The binder covers a mixed surface on DinB, a damage-inducible protein from Chloroflexota: a glycine-containing loop with a tyrosine, a strand hairpin bearing aromatic side chains, and helices lined with histidines and charged residues.

Target sequence: MNFVMEALVMAHQLEPTMMEFFQYNHWANQELMGICISLSDEIITASIPGSYGSIRDTFAHILKAEISFLKRIHGVYPEADFKWEDNPRLTQLMAYEASLNEALFDTLQRVPATQNVHEEGDGWTFDYQARLIFMSVVYHGIAHRTDITTVLNNKGVSLPELDVWSYQSAYPERFQSKVVKTGQ

Starting minibinder, 69 residues: SREERRARALDALVRRIRERAAEASGSAGGRSARSVRKFIDLGKKFFELAEIDSVDSVDSLIDFVEDRV

Predicted starting complex, target first:
């Protein structure tokens, strides 16, 4: 194996964790929205002090941030089959999240983490590396799902955990985690 | 002066973020006070980084920040 092939193998080993975080983000989005589909409109429109806003608005915000991230890298993003002003149902948001996830995963595989992203506004510009968007997809999603679960807990809804150990339990063959007693 | 324009732009930033947050949810009550404070804090960070000194730059900066809070 030549030096270039060895470098690609080393890079692949460093890249798998970020790809796994994107898959985690998708899993957590789908799990939480799936729990919320069967809940009343009273609960879905609820909020508490300190949260971002209502549960529905927080899901919408998560997806709108992902749209913005894709738009900033590519200038395009998956078209929704609904309009945001029509207050889409959670089932429509779940379906759209799947298309956003496909685009995000493709982005992670194709766009170098060090690629420049150029932002322009009225009288200002910013340039930054794509890795900040990759981190933000995951971090931003976790933060706002935590707002949602906090509201749900406040409303007495029993929830499964959405941590990475729950995630790995959903995919046992992929992770193949084992506990081995060592030494004595 | 530039300093006077910058002060007016900063005041507009804070005021317009509060207005945006009061309207954005489409639900009763708008965003929480803590959520609005985080929005303002991040807005001020980018206001400083971009060296904003005109009210005309404020709305596009708020748009940039809103998807990141």
């Amino acid at each position: 194996m030549n030096f270039v092939m060895e470098a690609l193998v080393m890079a692949h080993q460093l890249e798998p964790t970020m790809m796994e975080f994107f898959q985690y983000n998708h899993w957590a989005n789908q799990e939480l929205m799936g729990i919320c589909i069967s809940l009343s409109d009273e609960i879905i429109t609820a909020s508490i002090p300190g949260s971002y806003g209502s549960i529905r608005d927080t899901f919408a915000h998560i997806l709108k941030a992902e749209i913005s991230f894709l738009k900033r890298i590519h200038g395009v993003y998956p078209e929704a089959d609904f309009k945001w002003e029509d207050n889409p149902r959670l089932t429509q948001l779940m379906a759209y999240e799947a298309s956003l996830n496909e685009a995000l995963f493709d982005t992670l595989q194709r766009v170098p983490a060090t690629q420049n992203v150029h932002e322009e506004g009225d009288g200002w510009t910013f340039d930054y590396q794509a890795r900040l968007i990759f981190m933000s997809v995951v971090y931003h999603g976790i933060a706002h799902r935590t707002d949602i679960t906090t509201v749900l807990n406040n409303k007495g809804v029993s929830l499964p955990e959405l941590d990475v150990w729950s995630y790995q339990s959903a995919y046992p063959e992929r992770f193949q985690s084992k506990v081995v007693k060592t030494g004595q | 002066s530039r300093e006077e324009r910058r002060a007016r732009a900063l005041d507009a930033l804070v005021r317009r973020i509060r207005e945006r947050a009061a309207e954005a949810s489409g639900s009763a009550g708008g965003r929480s006070a803590r959520s609005v404070r985080k929005f303002i804090d991040l807005g001020k960070k980018f206001f400083e980084l971009a060296e904003i000194d005109s009210v005309d730059s404020v709305d596009s900066l708020i748009d940039f920040v809103e998807d990141r809070v």

Every structure here is computed, and every effect on binding reflects how a structure prediction model rates the interface, with nothing measured.

At the start, binder residues 31 to 35 meet the target loop around Tyr52. The binder's second and third helices lie against the target hairpin at Trp124 and Phe126, and its C terminus reaches the target's histidines. Each round makes swaps in the best design so far and is judged against it.

Round 1 changes Ser35 to Tyr in the binder's second helix, and is predicted to boost binding. Both side chains rest against target Tyr52, but the aromatic ring plausibly covers more of it. Nearby, binder Arg31 gains a salt bridge to target Asp57. Tyr35 is carried forward.

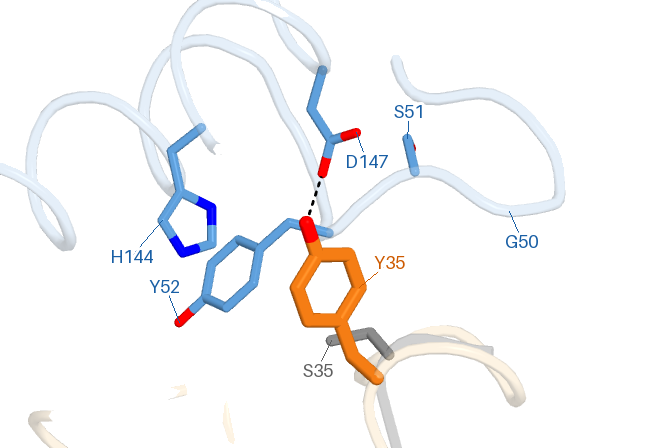
Ser35 to Tyr, with the old side chain in gray, the new one in orange, and target residues including Tyr52, His144 and Asp147 in blue. Only one of the repeated predictions is pictured each time, with dashes for its possible hydrogen bonds; a bond that most other predictions lack is treated as absent in the text.

Round 2 pairs Ser32 to Trp, in the loop before that helix, with Tyr35 to Phe. Predicted binding diminishes sharply. Binder Ser32 sits against target Gly50 and hydrogen bonds to the backbone of target Ser51, whereas tryptophan finds no lasting contact. Phenylalanine still meets target Tyr52, so the loop swap is the likelier cause, though neither is tested alone.

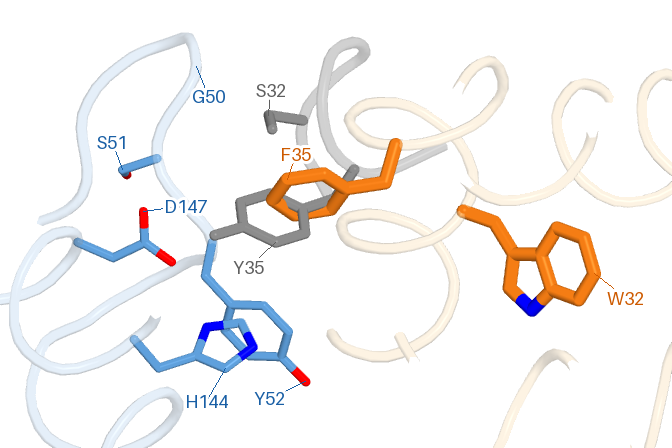
Ser32 to Trp and Tyr35 to Phe beside target Gly50, Ser51 and Tyr52.

In round 3, Ser60 to Thr and Arg68 to His, both in the third helix, leave predicted binding about the same. Threonine retains a hydroxyl and the hydrogen bonds to target Trp124 and the target Asp122 backbone. Histidine gives up arginine's salt bridge to target Glu119 and hydrogen bond to target Tyr128, but also removes a positive charge near target Arg72, which may compensate. Neither swap is kept.

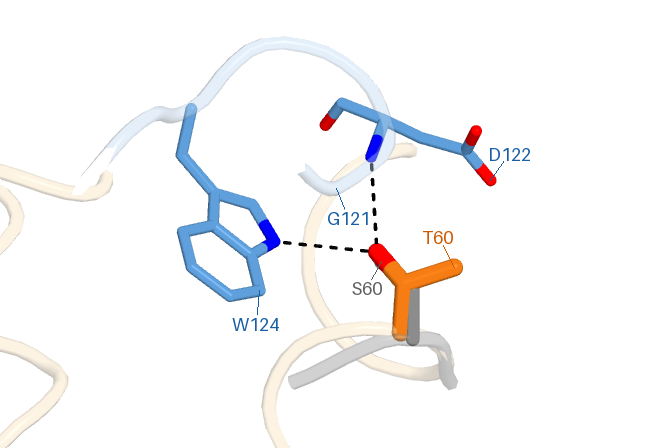
Ser60 to Thr with target Gly121, Asp122 and Trp124.

Round 4 tries Ser60 to Asp alone, which is predicted to diminish binding. Aspartate holds on to the backbone of target Asp122 but loses the hydrogen bond to target Trp124. It also brings a negative charge to an already acidic turn, so a neutral hydroxyl probably suits this spot better. The binder keeps Ser60.

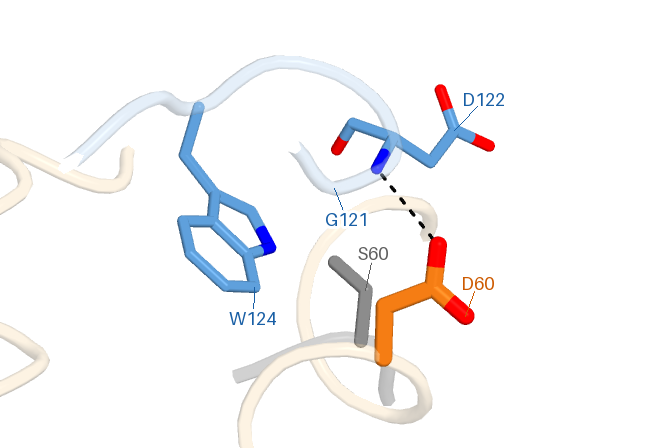
Ser60 to Asp next to target Gly121, Asp122 and Trp124.

Phe64 to Met, the third-helix swap of round 5, makes little difference to predicted binding. The ring touches target Glu119, Trp124 and Phe126, and methionine keeps the aromatic partners while letting go of the glutamate. A flexible hydrophobic chain appears to serve about as well here. The swap is set aside.

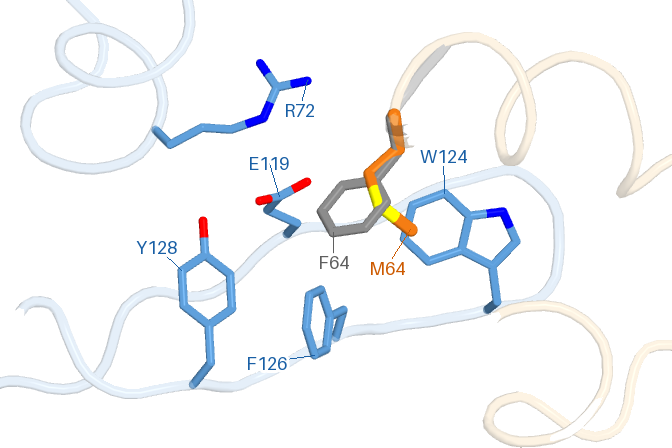
Phe64 to Met among target Glu119, Trp124 and Phe126.

Round 6 combines Phe46 to Val, in the second helix, with Arg68 to Glu, and predicted binding holds level. Valine, though smaller, still reaches target Phe126. Glutamate turns the like-charge pairing with target Arg72 into a salt bridge, but the links to target Glu119 and Tyr128 go, and binder Asp67 loses its own bridge to that arginine. Gains and losses may cancel, and the best design so far stands.

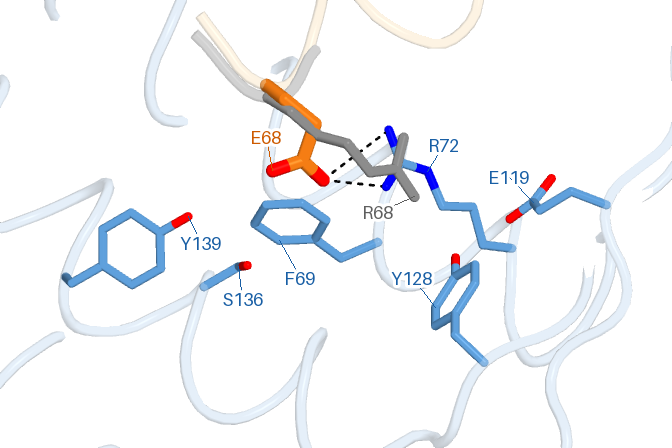
Arg68 to Glu with target Phe69, Arg72, Glu119 and Tyr128.

Round 7 brings Ser32 to His and Tyr35 to Arg, which together are predicted to diminish binding greatly. Histidine leans on target Pro49 and Gly50 but lacks serine's hydrogen bond to the target backbone. Arginine leaves target Tyr52 for a salt bridge with target Asp147, while binder Arg34 loses its bridge to the same aspartate. The new charge pair seems merely to replace an old one, at a cost to the fit against the loop. Both swaps are dropped.

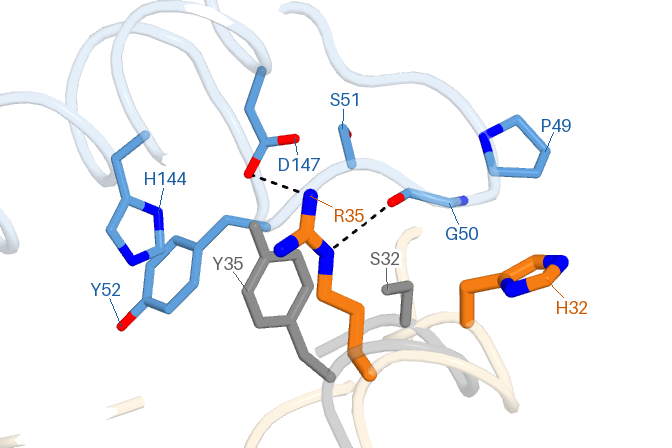
Ser32 to His and Tyr35 to Arg near target Pro49, Gly50, Tyr52 and Asp147.

With Val36 to Leu and Phe46 to Met, both in the second helix, round 8 shows no clear change in predicted binding. Binder position 36 has no persistent contact with the target before or after. Methionine takes over the contact with target Phe126, again suggesting that position 46 accepts various hydrophobic shapes. The pair is not adopted.

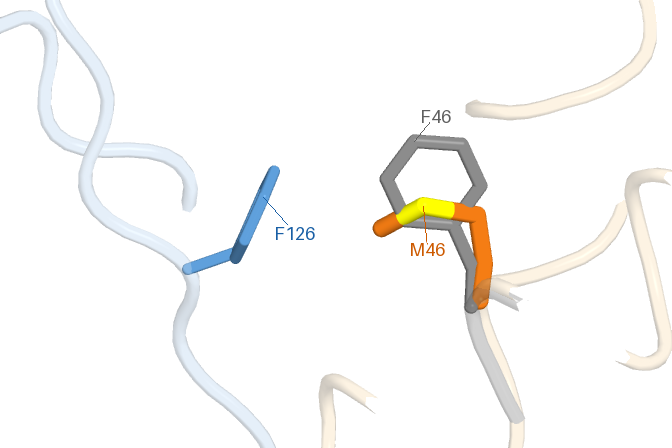
Phe46 to Met against target Phe126.

Round 9 joins Phe46 to Met with Ala50 to Leu, one helical turn along, and the pair is predicted to boost binding. Alanine only grazes target Trp124, while leucine lies against both that ring and target Phe126. Methionine keeps its predecessor's contact, and binder Leu61 comes away from target Trp124. Given round 8, leucine's fuller cover of the rings is the likely source of the gain, although it is not tested alone. Both swaps are carried forward.

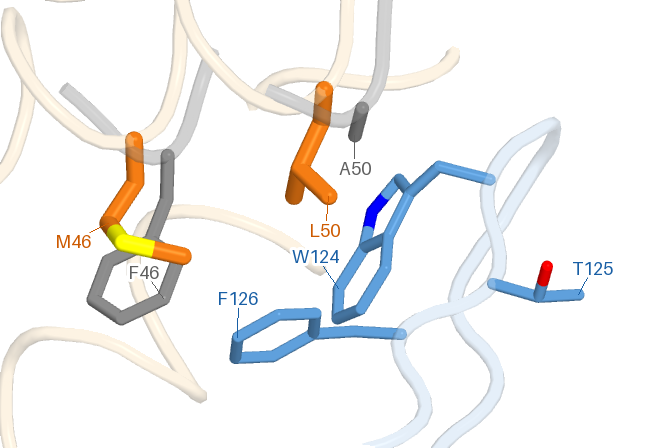
Ala50 to Leu and Phe46 to Met over target Trp124, Thr125 and Phe126.

In round 10, Asp67 to Glu in the third helix has essentially no predicted effect on binding. Either acid hydrogen bonds to target Ser68 and forms a salt bridge with target Arg72, so the extra methylene apparently adds nothing. Binder Asp67 stays.

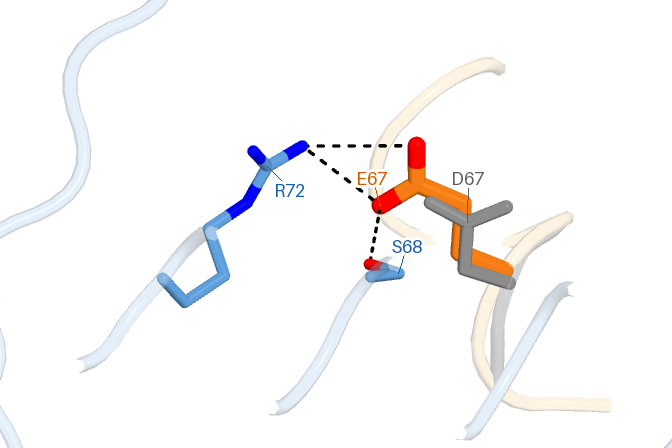
Asp67 to Glu with target Ser68 and Arg72.

Round 11 makes the third-helix swaps Phe64 to Met and Glu66 to Met. The prediction is a boost in binding. Binder Met64 keeps only target Trp124 among the ring's partners, and position 66 just brushes target His61 either way, so the local contacts do not explain the gain. Farther off, binder Tyr35 now also meets target Ser51 and His144, and binder Arg31 bonds to the target Tyr52 backbone, while the C terminus loses hydrogen bonds to target His61 and His140. The binder may be settling toward the loop. Both swaps enter the best design so far.

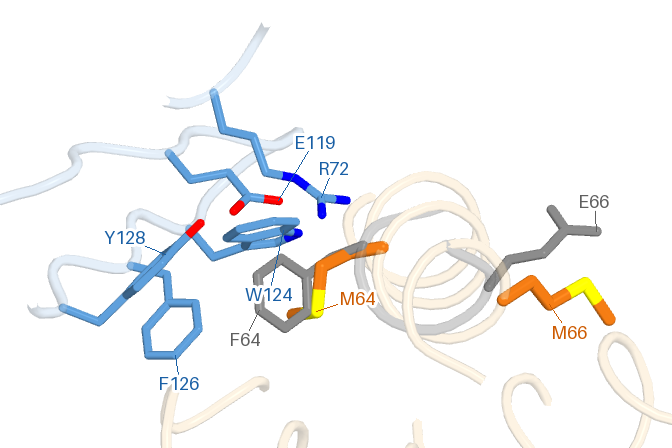
Phe64 to Met and Glu66 to Met, shown with target Glu119, Trp124 and Phe126.

Round 12 tests Arg34 to Leu in the second helix with Arg68 to Gly, and predicted binding diminishes. Leucine stays against target Gly50 but cannot reproduce arginine's hydrogen bond to its backbone or the salt bridge to target Asp147. Glycine forfeits the links to target Glu119 and Tyr128 and may loosen the helix. The earlier tolerance at binder position 68 points toward the loss of Arg34, without proving it. Both arginines remain.

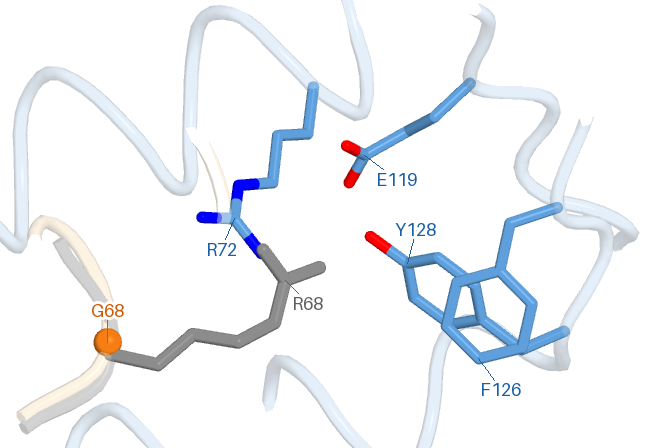
Arg68 to Gly near target Arg72, Glu119 and Tyr128.

Ser57 to Asp and Met64 to Leu, the third-helix swaps of round 13, are predicted to diminish binding. Aspartate lies against target Asp122 and Gly123 and bonds through its own backbone to target Trp124, but serine's hydrogen bond to the target Asp122 backbone is gone. Leucine touches target Trp124 and Phe126, with no obvious loss. An acid beside the acidic turn is a plausible cause, as in round 4. Neither swap is retained.

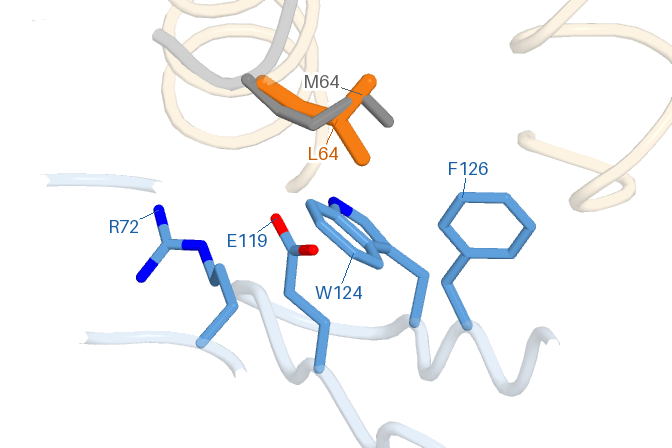
Met64 to Leu beside target Trp124 and Phe126.

Round 14 couples Tyr35 to Gln with Ser57 to Asp, and is predicted to diminish binding by a wide margin. By now the tyrosine nestles against target Ser51, Tyr52, His144 and Asp147 and hydrogen bonds to the last of these. Glutamine retains only target Tyr52. Aspartate again loses serine's bond to the hairpin turn. The steeper fall than in round 13 suggests that the tyrosine matters considerably, and the pair is discarded.

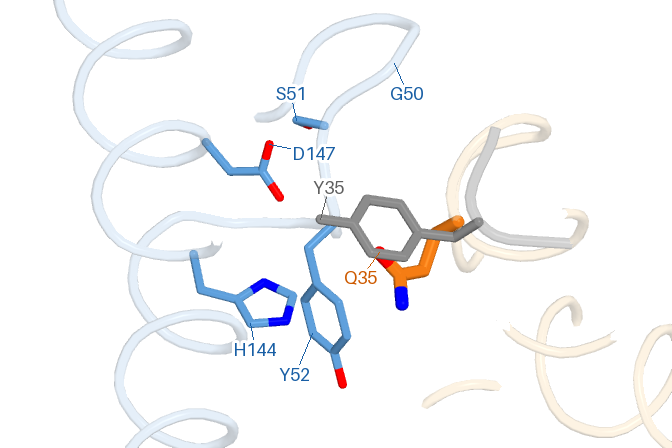
Tyr35 to Gln among target Ser51, Tyr52, His144 and Asp147.

For round 15, Ser27 to Asn in the binder's loop and Leu49 to Met in its second helix leave predicted binding much as it was. Position 27 only skims the target, at Gly53 before and Ser47 after. Methionine meets target Phe126 just as leucine does, an exchange of similar hydrophobic chains. The best design so far is unchanged.

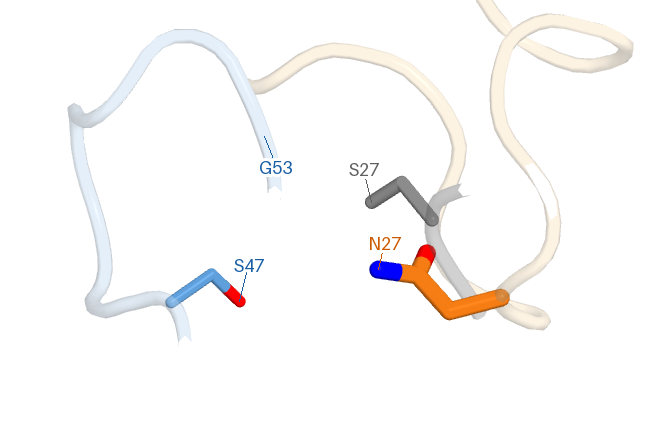
Ser27 to Asn with target Ser47 and Gly53.

Round 16 alters the C terminus with Arg68 to Thr and Val69 to Ile, and predicted binding stays about even. Threonine hydrogen bonds to target Arg72 in place of arginine's links to target Glu119 and Tyr128. The backbone of residue 69 adds bonds to target His61 and His140, while binder Asp67 trades its salt bridge with target Arg72 for a backbone hydrogen bond. These polar exchanges seem to balance, and neither swap is kept.

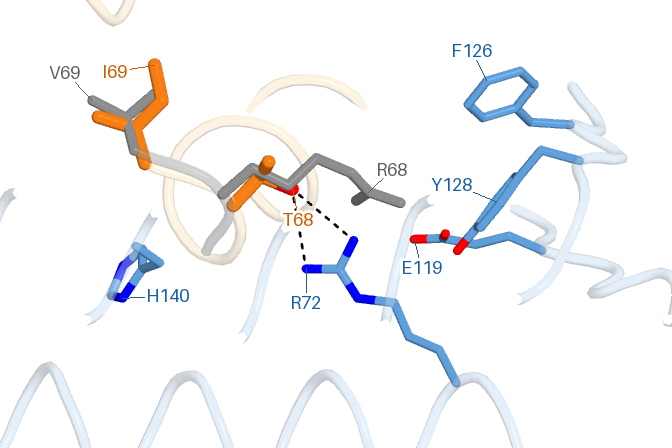
Arg68 to Thr and Val69 to Ile near target Arg72, Glu119, Tyr128 and His140.

The best design overall comes from round 11 and is predicted to bind far better than the start. It carries Ser35 to Tyr, Phe46 to Met, Ala50 to Leu, Phe64 to Met and Glu66 to Met.

Final sequence: SREERRARALDALVRRIRERAAEASGSAGGRSARYVRKFIDLGKKMFELLEIDSVDSVDSLIDMVMDRV

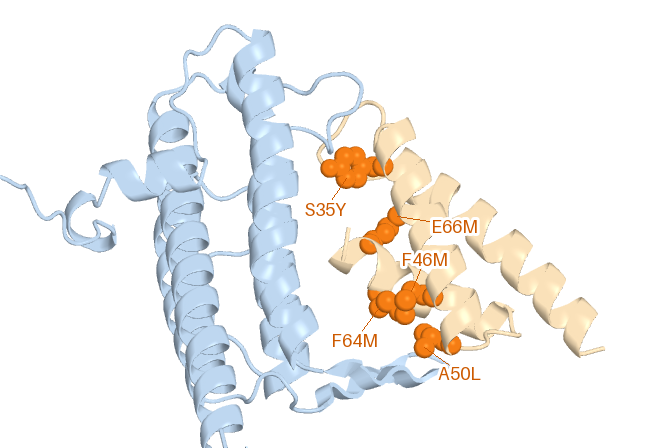
The whole final complex, with the target in pale blue, the binder in pale orange, and side chains that differ from the start as orange spheres.

Against the target's Gly50 to Tyr52 loop and nearby acids, the predictions favor a binder with tyrosine at 35, a small hydrogen-bonding serine at 32, and arginines at 31 and 34 that reach target Asp57 and Asp147. Over target Trp124 and Phe126 they favor hydrophobic side chains, with leucine preferred to alanine at binder position 50 when paired with Met46, and latitude in shape at 46, 49 and 64. Methionines at 64 and 66 are favored together, for reasons the contacts leave unclear. The hairpin turn suits neutral hydroxyls at binder positions 57 and 60, while either acid serves at 67 and position 68 accepts varied polar residues.

The changes to avoid, mostly inferred from paired swaps, are bulky rings at binder position 32, trading Tyr35 for a flexible polar chain, removing Arg34 and Arg68 together, and placing aspartate beside target Asp122.